Minibinder against a Burkholderiaceae DUF234 domain-containing protein

Target sequence, possibly one domain of the protein: MGDFSLTSIVLGYWNRPRDAQNAIEIDVVALDEDTQRIRFGSCKRSASKHTRSALAEFERHIERFMSTKEGRRVKGWPLTKALFSPVFPDEETRALTAAGYQSLDLPAYARILVSPRSA

Starting binder, 92 residues: NKEVEFLDKLIKALEEFGKEFSEEDKKDLKIIIKRLGKLASYIKEFFIILKNLGKETEKEKEELRELVKKNPEMQKLIEFFKKEKEKIIAEN

Predicted structure:
């Protein structure tokens, strides 16, 4: 569920290829070597901006990442795709979950960060 | 004190949505991860999300400020960071 270890790496990933069709721009890439899990994230300023077109672009960039040296190293790791916005209305949360995405907003992060959890 | 400065930046980022985090702030994030420990990846993700939100227009920032003011979970998080800051001040 995203409870990665302390040694996990979390970063934005982008490159500068000569061919724009090879561009990779992913807002969040989280890697956990200890548990062999990877998580991709896309941030939009409002939930409605996670359109079908934006999600298709997100998916294309994930595919491109998986073809790089870095992506080949993590081939076969369980993969999570997450969408971030300040607020996700319940209707949009349900639609995005049905499409296979985790949607997270600021209140959800606040609950995660302040809630007691086992180590 | 660097821990207090970083907590102030987090509190201000949550309240104002205008504070931009720098590469130097990544070093200070390690201090907060140490205090919160078990949620390292969520804290790292949260930092990136706050960084992205800080680039919004002033109208969008005002809407986010109102969301934060009215949302109990966000207020609990802000209060949690304020209490951690007070603990550090008391330790010194």
């Amino acid at each position: 569920m995203g409870d990665f270890s302390l040694t996990s790496i979390v970063l934005g990933y982008w490159n500068r290829p000569r061919d724009a069709q090879n561009a990779i721009e992913i807002d969040v890439v989280a890697l956990d070597e200890d548990t062999q899990r990877i998580r991709f994230g896309s941030c939009k300023r409002s939930a409605s901006k996670h359109t079908r077109s934006a999600l298709a672009e997100f998916e294309r960039h994930i595919e491109r990442f998986m073809s790089t040296k870095e992506g080949r190293r993590v081939k076969g790791w369980p993969l999570t795709k997450a969408l971030f916005s300040p607020v996700f209305p319940d209707e949009e949360t349900r639609a995005l979950t049905a499409a296979g995405y985790q949607s997270l907003d600021l209140p959800a992060y606040a609950r995660i960060l302040v809630s007691p959890r086992s180590a | 004190n660097k821990e207090v400065e970083f907590l102030d930046k987090l509190i201000k980022a949550l309240e104002e949505f205008g504070k931009e985090f720098s590469e130097e702030d990544k070093k200070d994030l390690k201090i907060i991860i140490k205090r919160l420990g078990k949620l390292a990846s969520y804290i790292k993700e949260f930092f990136i999300i706050l960084k992205n939100l800080g680039k919004e227009t002033e109208k969008e920032k005002e809407e986010l400020r109102e969301l934060v003011k009215k949302n109990p979970e966000m207020q609990k998080l802000i209060e949690f960071f304020k209490k951690e800051k007070e603990k550090i001040i008391a330790e010194n």

The site combined a helical stretch of the target (Leu106 to Val114), a strand surface bearing Val28, Arg39 and Phe84, and loops near the N-terminus and around Arg45 and Pro86. The starting binder laid helix 3 across the strands and helix, while its helices 4 and 5 met the target's Pro86 loop and helical stretch, respectively.

All structures and changes in binding were computed rather than measured in the lab. Each variant carried mutations in the binder and was compared with the template, the best design up to that point.

1. With methionine 74 to leucine and leucine 77 to glutamine, computed binding went down sharply. In the template, these helix 5 residues covered the target's helix, Met74 at Leu106 and Pro107, and Leu77 at Ala110, Leu113 and Val114. The variant could not be placed reliably. A polar amide probably suited this nonpolar surface poorly, though the branched leucine at 74 may also have fitted badly. The starting design remained the template.

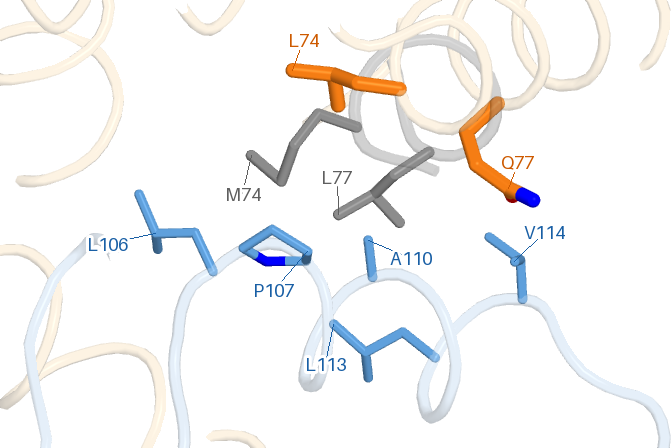
Leucine 77 to glutamine and methionine 74 to leucine, laid onto the earlier design's pose, with old side chains gray, new ones orange and target Leu106, Pro107, Ala110, Leu113 and Val114 blue. In every panel, a dashed line is a polar contact in that particular model; the text follows the consensus of the predictions, so the two can differ.

2. Glutamate 45 to serine, glutamate 56 to glutamine and methionine 74 to alanine sent computed binding far down, leaving no dependable model of the complex. Binder Glu45, in helix 3, had formed a salt bridge with target Arg39 and a hydrogen bond with target Tyr109. Serine was probably too short to bridge them. The other mutations removed a charge beside target Arg45 and most of a side chain covering target Leu106, so any of the three could have contributed.

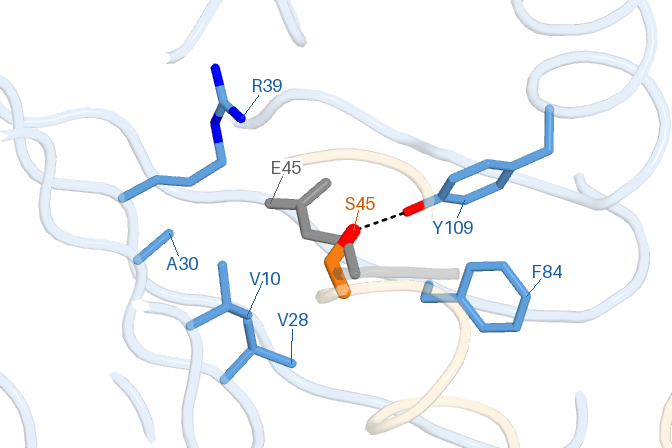
Glutamate 45 to serine, with target Val28, Arg39, Phe84 and Tyr109.

3. Lysine 38 to methionine and tyrosine 42 to asparagine raised computed binding. Loop residue Lys38 had lain against target Arg117, whereas Met38 touched target Leu113, exchanging a like-charged neighbor for a nonpolar pairing. In helix 3, Tyr42 had spanned target Asp3, Tyr109 and Ile112, and the smaller Asn42 kept only Ile112. Elsewhere, binder Ile43 reached target Leu113, and binder Glu56 formed a salt bridge with target Arg45. The variant became the template.

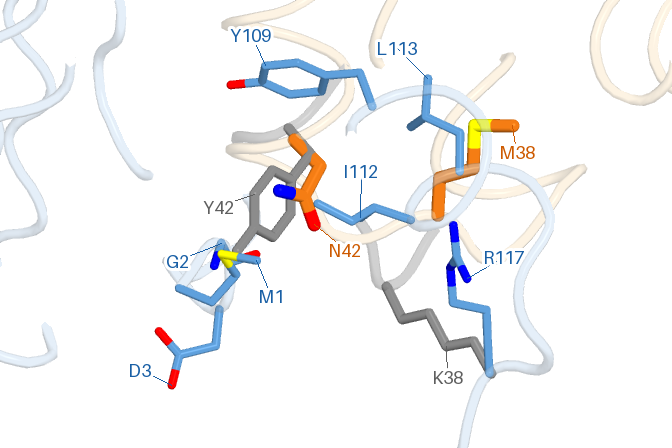
Tyrosine 42 to asparagine and lysine 38 to methionine, with target Asp3, Tyr109, Ile112, Leu113 and Arg117.

4. For glutamate 60 to glutamine, methionine 74 to alanine and phenylalanine 80 to serine, computed binding went down steeply, and the binder's position became uncertain. Glu60 in helix 4 had paired with target Arg45, an ionic interaction unavailable to neutral glutamine. Met74 and Phe80 had rested on target Leu106 and Val114, so shortening both probably left much of the target's helix uncovered. The template was kept.

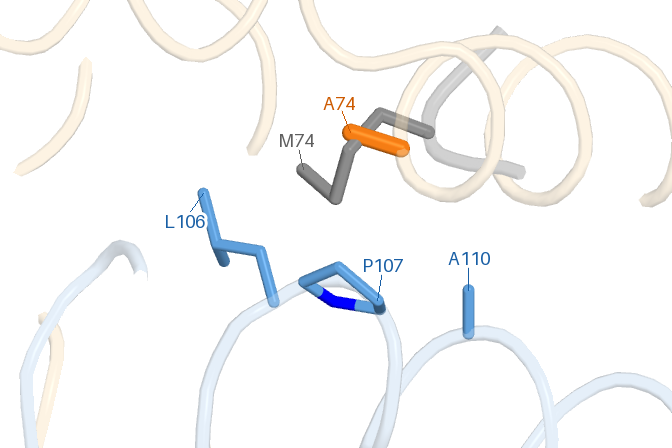
Methionine 74 to alanine, with target Leu106, Pro107 and Ala110.

5. Leucine 39 to asparagine, asparagine 42 to aspartate and asparagine 52 to glutamine brought computed binding up. Loop residue Leu39 had leaned on target Asp3, while Asn39 hydrogen-bonded to the backbone of target Gly2, plausibly a better use of an exposed chain end. Asp42 retained target Ile112 and added Met1. Gln52, like its predecessor, only grazed target Asp27 and Cys43. Binder Lys26 also gained a hydrogen bond to the backbone of target Val10. All three mutations were carried forward.

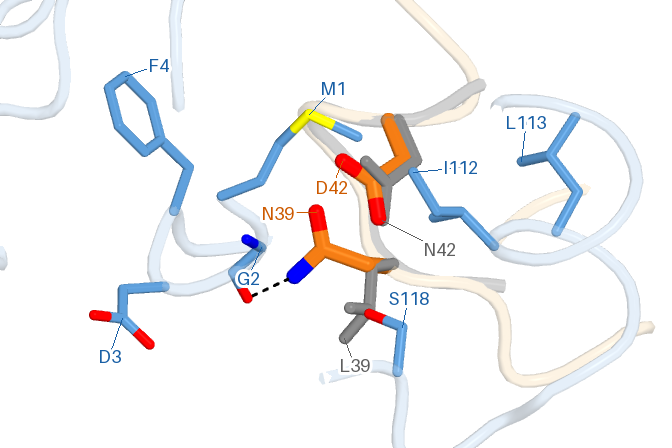
Asparagine 42 to aspartate and leucine 39 to asparagine, with target Met1, Gly2, Asp3 and Ile112.

6. After glutamate 56 to alanine and phenylalanine 80 to tyrosine, computed binding went down. Ala56 hardly reached target Arg45, with which the loop glutamate had made a salt bridge. Tyr80 rested on target Val114 as phenylalanine had. The missing charge pair was the more visible explanation, although the added hydroxyl may also have carried a cost. Neither mutation was retained.

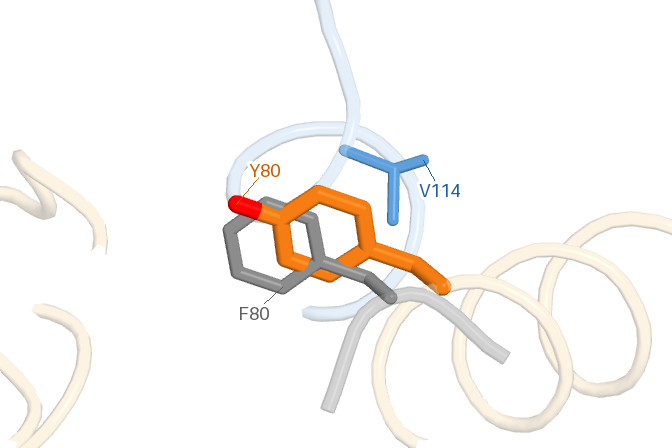
Phenylalanine 80 to tyrosine, with target Val114.

7. Isoleucine 43 to asparagine together with isoleucine 48 to lysine lowered computed binding greatly, and no trustworthy binding mode emerged. Both helix 3 isoleucines had faced nonpolar target residues, Ile43 at Leu113 and Ile48 at Val10 and Leu11. Burying an amide or a charge there would probably have meant shedding water with little in return. The template stood.

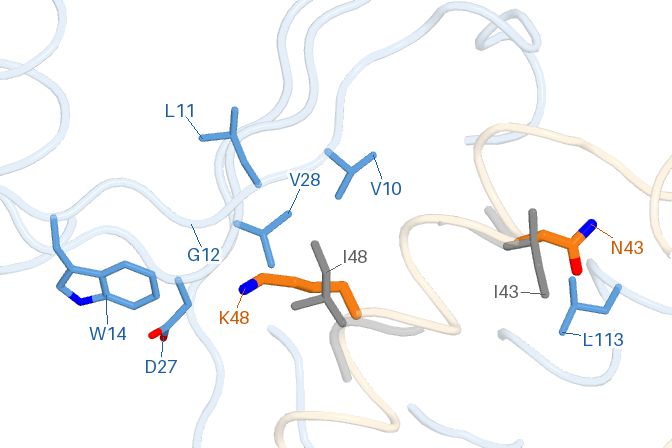
Isoleucine 48 to lysine and isoleucine 43 to asparagine, with target Val10, Leu11 and Leu113.

8. Isoleucine 49 to leucine, leucine 67 to glutamine and glutamate 73 to serine took computed binding down by a wide margin. Leu49 in helix 3 kept target Phe84 and Tyr109 and added Ser85, Asp105 and Leu106, so touching more residues was not enough. Gln67 in helix 4 kept target Val87 but lost Pro86, and Ser73 in helix 5 gave up the salt bridge to target Arg111. Those losses may have outweighed the broader packing, and the variant was dropped.

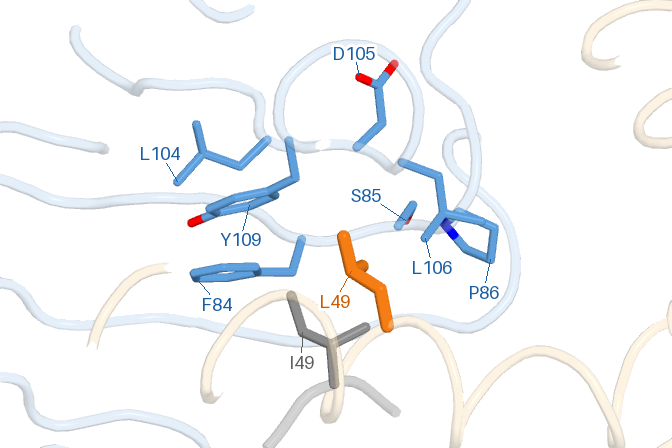
Isoleucine 49 to leucine, with target Phe84, Ser85, Asp105, Leu106 and Tyr109.

9. With alanine 40 to serine, phenylalanine 46 to tyrosine and glutamate 60 to arginine, computed binding went down. Ser40 added hydrogen bonds to the target backbone at Ser5 and Leu6, and Tyr46 added target Leu106 to the ring's contacts with Tyr109 and Leu113. Arg60, however, replaced the salt bridge to target Arg45 with a backbone hydrogen bond, and binder Glu73 lost its bridge to target Arg111. The lost charge pairs, or a hydroxyl in a largely nonpolar spot, could have explained the decline. The template was unchanged.

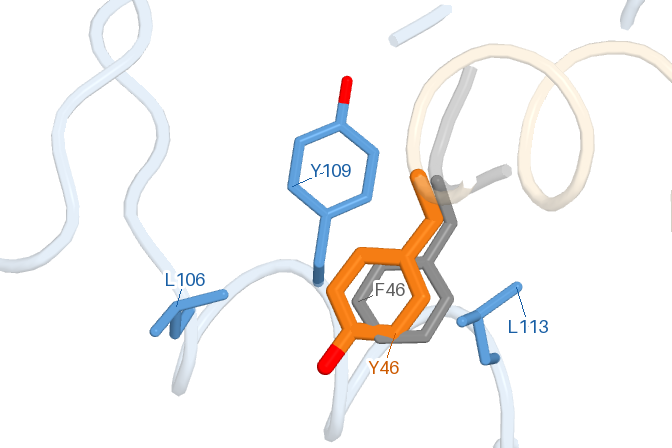
Phenylalanine 46 to tyrosine, with target Leu106, Tyr109 and Leu113.

10. Phenylalanine 46 to aspartate, leucine 64 to serine and glutamate 73 to glutamine produced a large drop in computed binding, with no credible placement of the binder. Aspartate put a charge where Phe46 had nestled against target Tyr109 and Leu113, probably an expensive exchange. The variant also removed the leucine resting on target Pro86 and the charge paired with target Arg111. It was set aside.

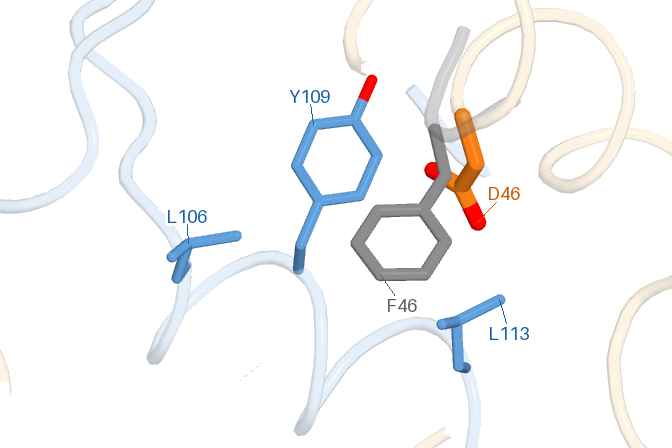
Phenylalanine 46 to aspartate, with target Leu106, Tyr109 and Leu113.

11. Asparagine 39 to tyrosine, alanine 40 to leucine and aspartate 42 to tyrosine drove computed binding far down. Tyr39 left target Gly2 for Leu113, Ser115 and Arg117. Leu40 stayed on target Leu6, and Tyr42 added target Gly2 and Tyr109 to its contacts. Meanwhile, binder Met38 lost target Leu113, and binder Lys26 and Lys44 lost hydrogen bonds to the target backbone. Three bulkier side chains may have crowded the start of helix 3. None was adopted.

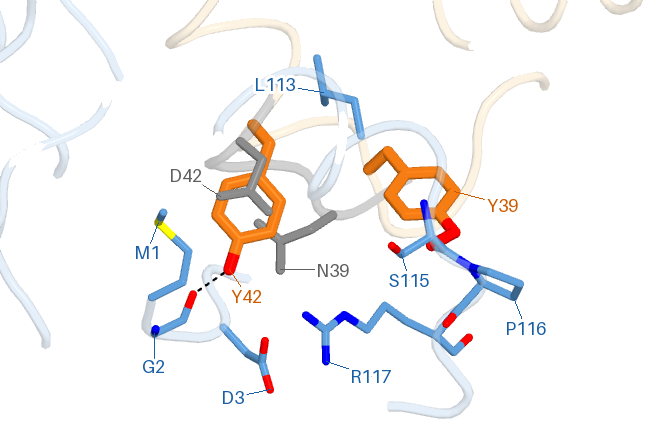
Aspartate 42 to tyrosine and asparagine 39 to tyrosine, with target Met1, Gly2, Leu113, Ser115 and Arg117.

12. For aspartate 42 to glutamate, isoleucine 43 to threonine and glutamate 73 to lysine, computed binding went down heavily, and the modelled complex was unreliable. Glu42 lengthened a side chain that had touched target Met1 and Ile112, and Thr43 offered less nonpolar surface to target Leu113. Lys73 reversed the charge facing target Arg111, likely turning attraction into repulsion. The template was retained.

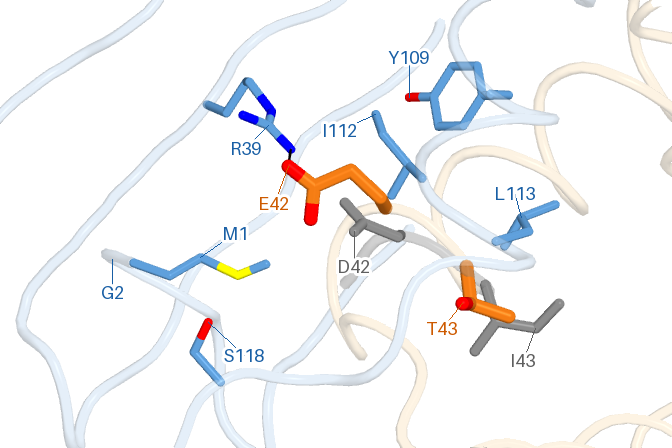
Aspartate 42 to glutamate and isoleucine 43 to threonine, with target Met1, Ile112 and Leu113.

13. Isoleucine 33 to alanine and aspartate 42 to asparagine moved computed binding up. Ala33 in helix 2 lost the isoleucine's contact with target Leu6. Asn42 left target Met1 and Ile112 to lie against Tyr109, hydrogen-bonding to it through the binder backbone. Other contacts near the target's N-terminus fell away, while binder Phe46 and Leu50 gained target Leu106, and binder Ile49 gained target Cys43. A reseating of helix 3 may have mattered more than the charge at 42, since the opposite exchange had accompanied a rise in variant 5. This became the template.

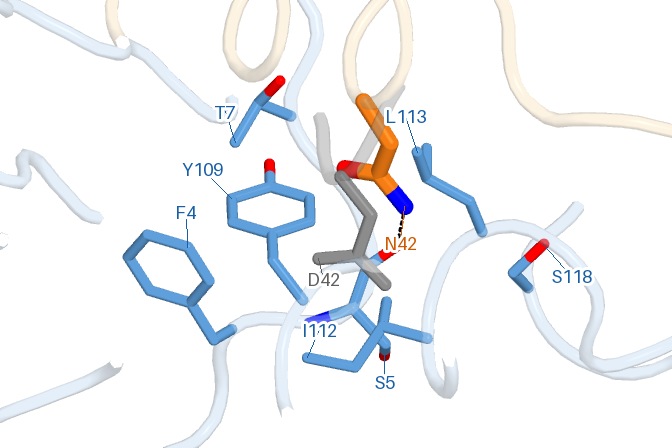
Aspartate 42 to asparagine, with target Phe4, Tyr109, Ile112 and Leu113.

14. Glutamate 45 to phenylalanine and methionine 74 to serine sent computed binding down sharply, and the binder found no well-defined position. Glu45 had lain against target Val10 and Val28, but a ring could replace neither its salt bridge to target Arg39 nor its hydrogen bond to target Tyr109. Serine was probably too small and polar to cover target Leu106 as Met74 had. Both mutations were discarded.

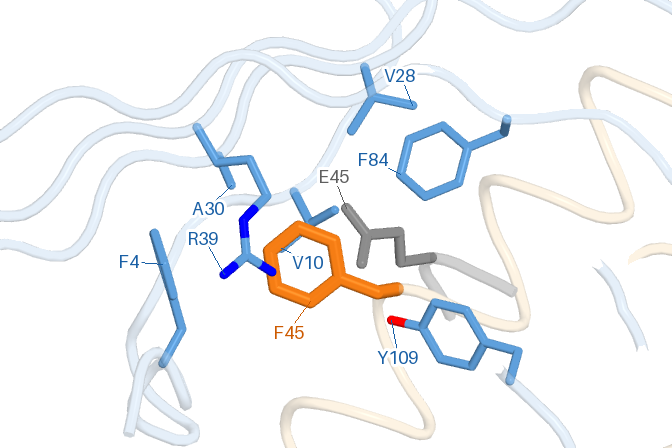
Glutamate 45 to phenylalanine, with target Val10, Val28, Arg39 and Tyr109.

15. With glutamate 45 to valine and glutamate 73 to arginine, computed binding again went far down. Val45 still touched target Val10 and Tyr109 but lost both polar interactions, suggesting that packing alone was insufficient there. Arg73 found a salt bridge with target Asp105, yet sat close to the like charge of target Arg111, which the glutamate had touched. The template kept both glutamates.

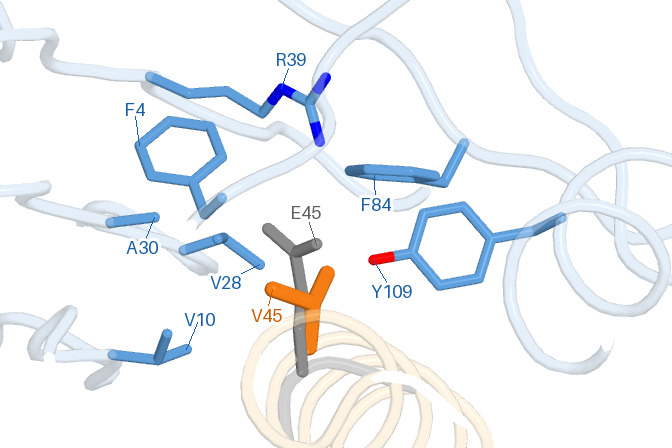
Glutamate 45 to valine, with target Val10, Val28, Arg39 and Tyr109.

16. Aspartate 28 to serine, leucine 64 to phenylalanine and phenylalanine 80 to methionine pushed computed binding up. Position 28 in helix 2 made no lasting target contact in either form. Phe64 reached target Leu106, whereas leucine had rested on Pro86, and flexible Met80 settled against target Val114, which the ring had only brushed in this template. Binder Gln52 and Leu53 also gained hydrogen bonds with target Asp27 and Arg45, respectively. Closer nonpolar packing was a plausible cause, and all three mutations entered the template.

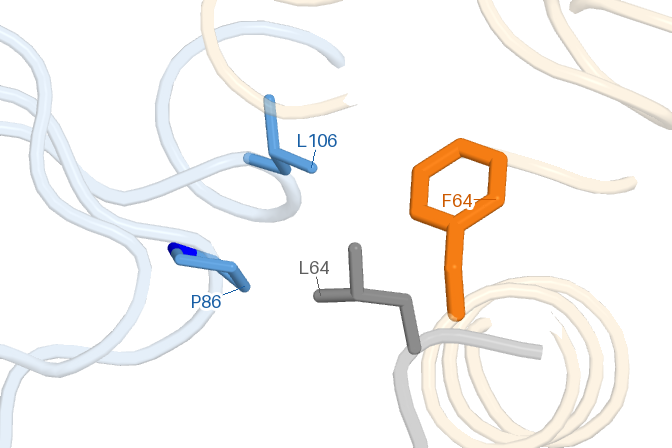
Leucine 64 to phenylalanine, with target Pro86 and Leu106.

17. Lysine 51 to aspartate, leucine 67 to glutamate and glutamate 73 to isoleucine brought computed binding down steeply. Position 51 in helix 3 had no stable target contact before or after. Glu67 left target Pro86 and Leu106 and touched only Val87. Ile73 spread onto target Pro107 and Val114 but forfeited the salt bridge to Arg111. As in variant 8, a polar residue at 67 and the lost charge at 73 were plausible but inseparable causes. The mutations were not kept.

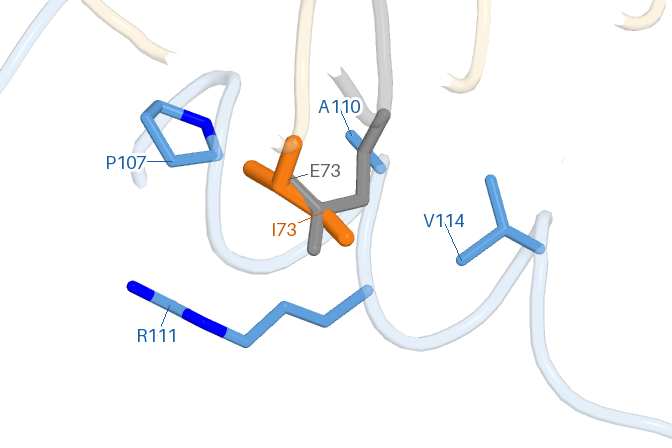
Glutamate 73 to isoleucine, with target Pro107, Ala110, Arg111 and Val114.

Variant 16 was the best design overall, with computed binding far above the start and a confidently predicted interface. It differed from the starting binder at Ser28, Ala33, Met38, Asn39, Asn42, Gln52, Phe64 and Met80.

Final sequence: NKEVEFLDKLIKALEEFGKEFSEEDKKSLKIIAKRLGMNASNIKEFFIILKQLGKETEKEKEEFRELVKKNPEMQKLIEMFKKEKEKIIAEN

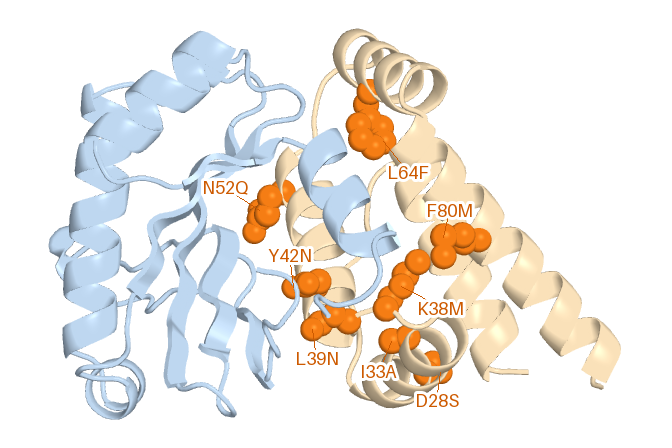
The whole final complex, with the target pale blue, the binder pale orange and side chains that differ from the start as orange spheres.

Because mutations always came in groups, the preferences at single positions remained inferences. The predictions favored a nonpolar binder face over the target's helix: Phe46, Leu50, Leu53, Phe64, Leu67 and Met74 around target Leu106, with Leu77 and Met80 toward target Val114. Binder Ile48 and Ile49 extended this face to target Leu11 and Phe84.

They also favored glutamates opposite the target's arginines, with binder Glu45 at Arg39 and Tyr109, Glu56 at Arg45, and Glu73 at Arg111. Short polar side chains suited binder positions 39 and 42, and Gln52 supplied a hydrogen bond to the backbone of target Asp27. The changes to avoid, by these predictions, were removing or reversing those glutamate charges, replacing Met74, putting polar or charged groups into the nonpolar face, and crowding the start of helix 3, even where doing so added contacts.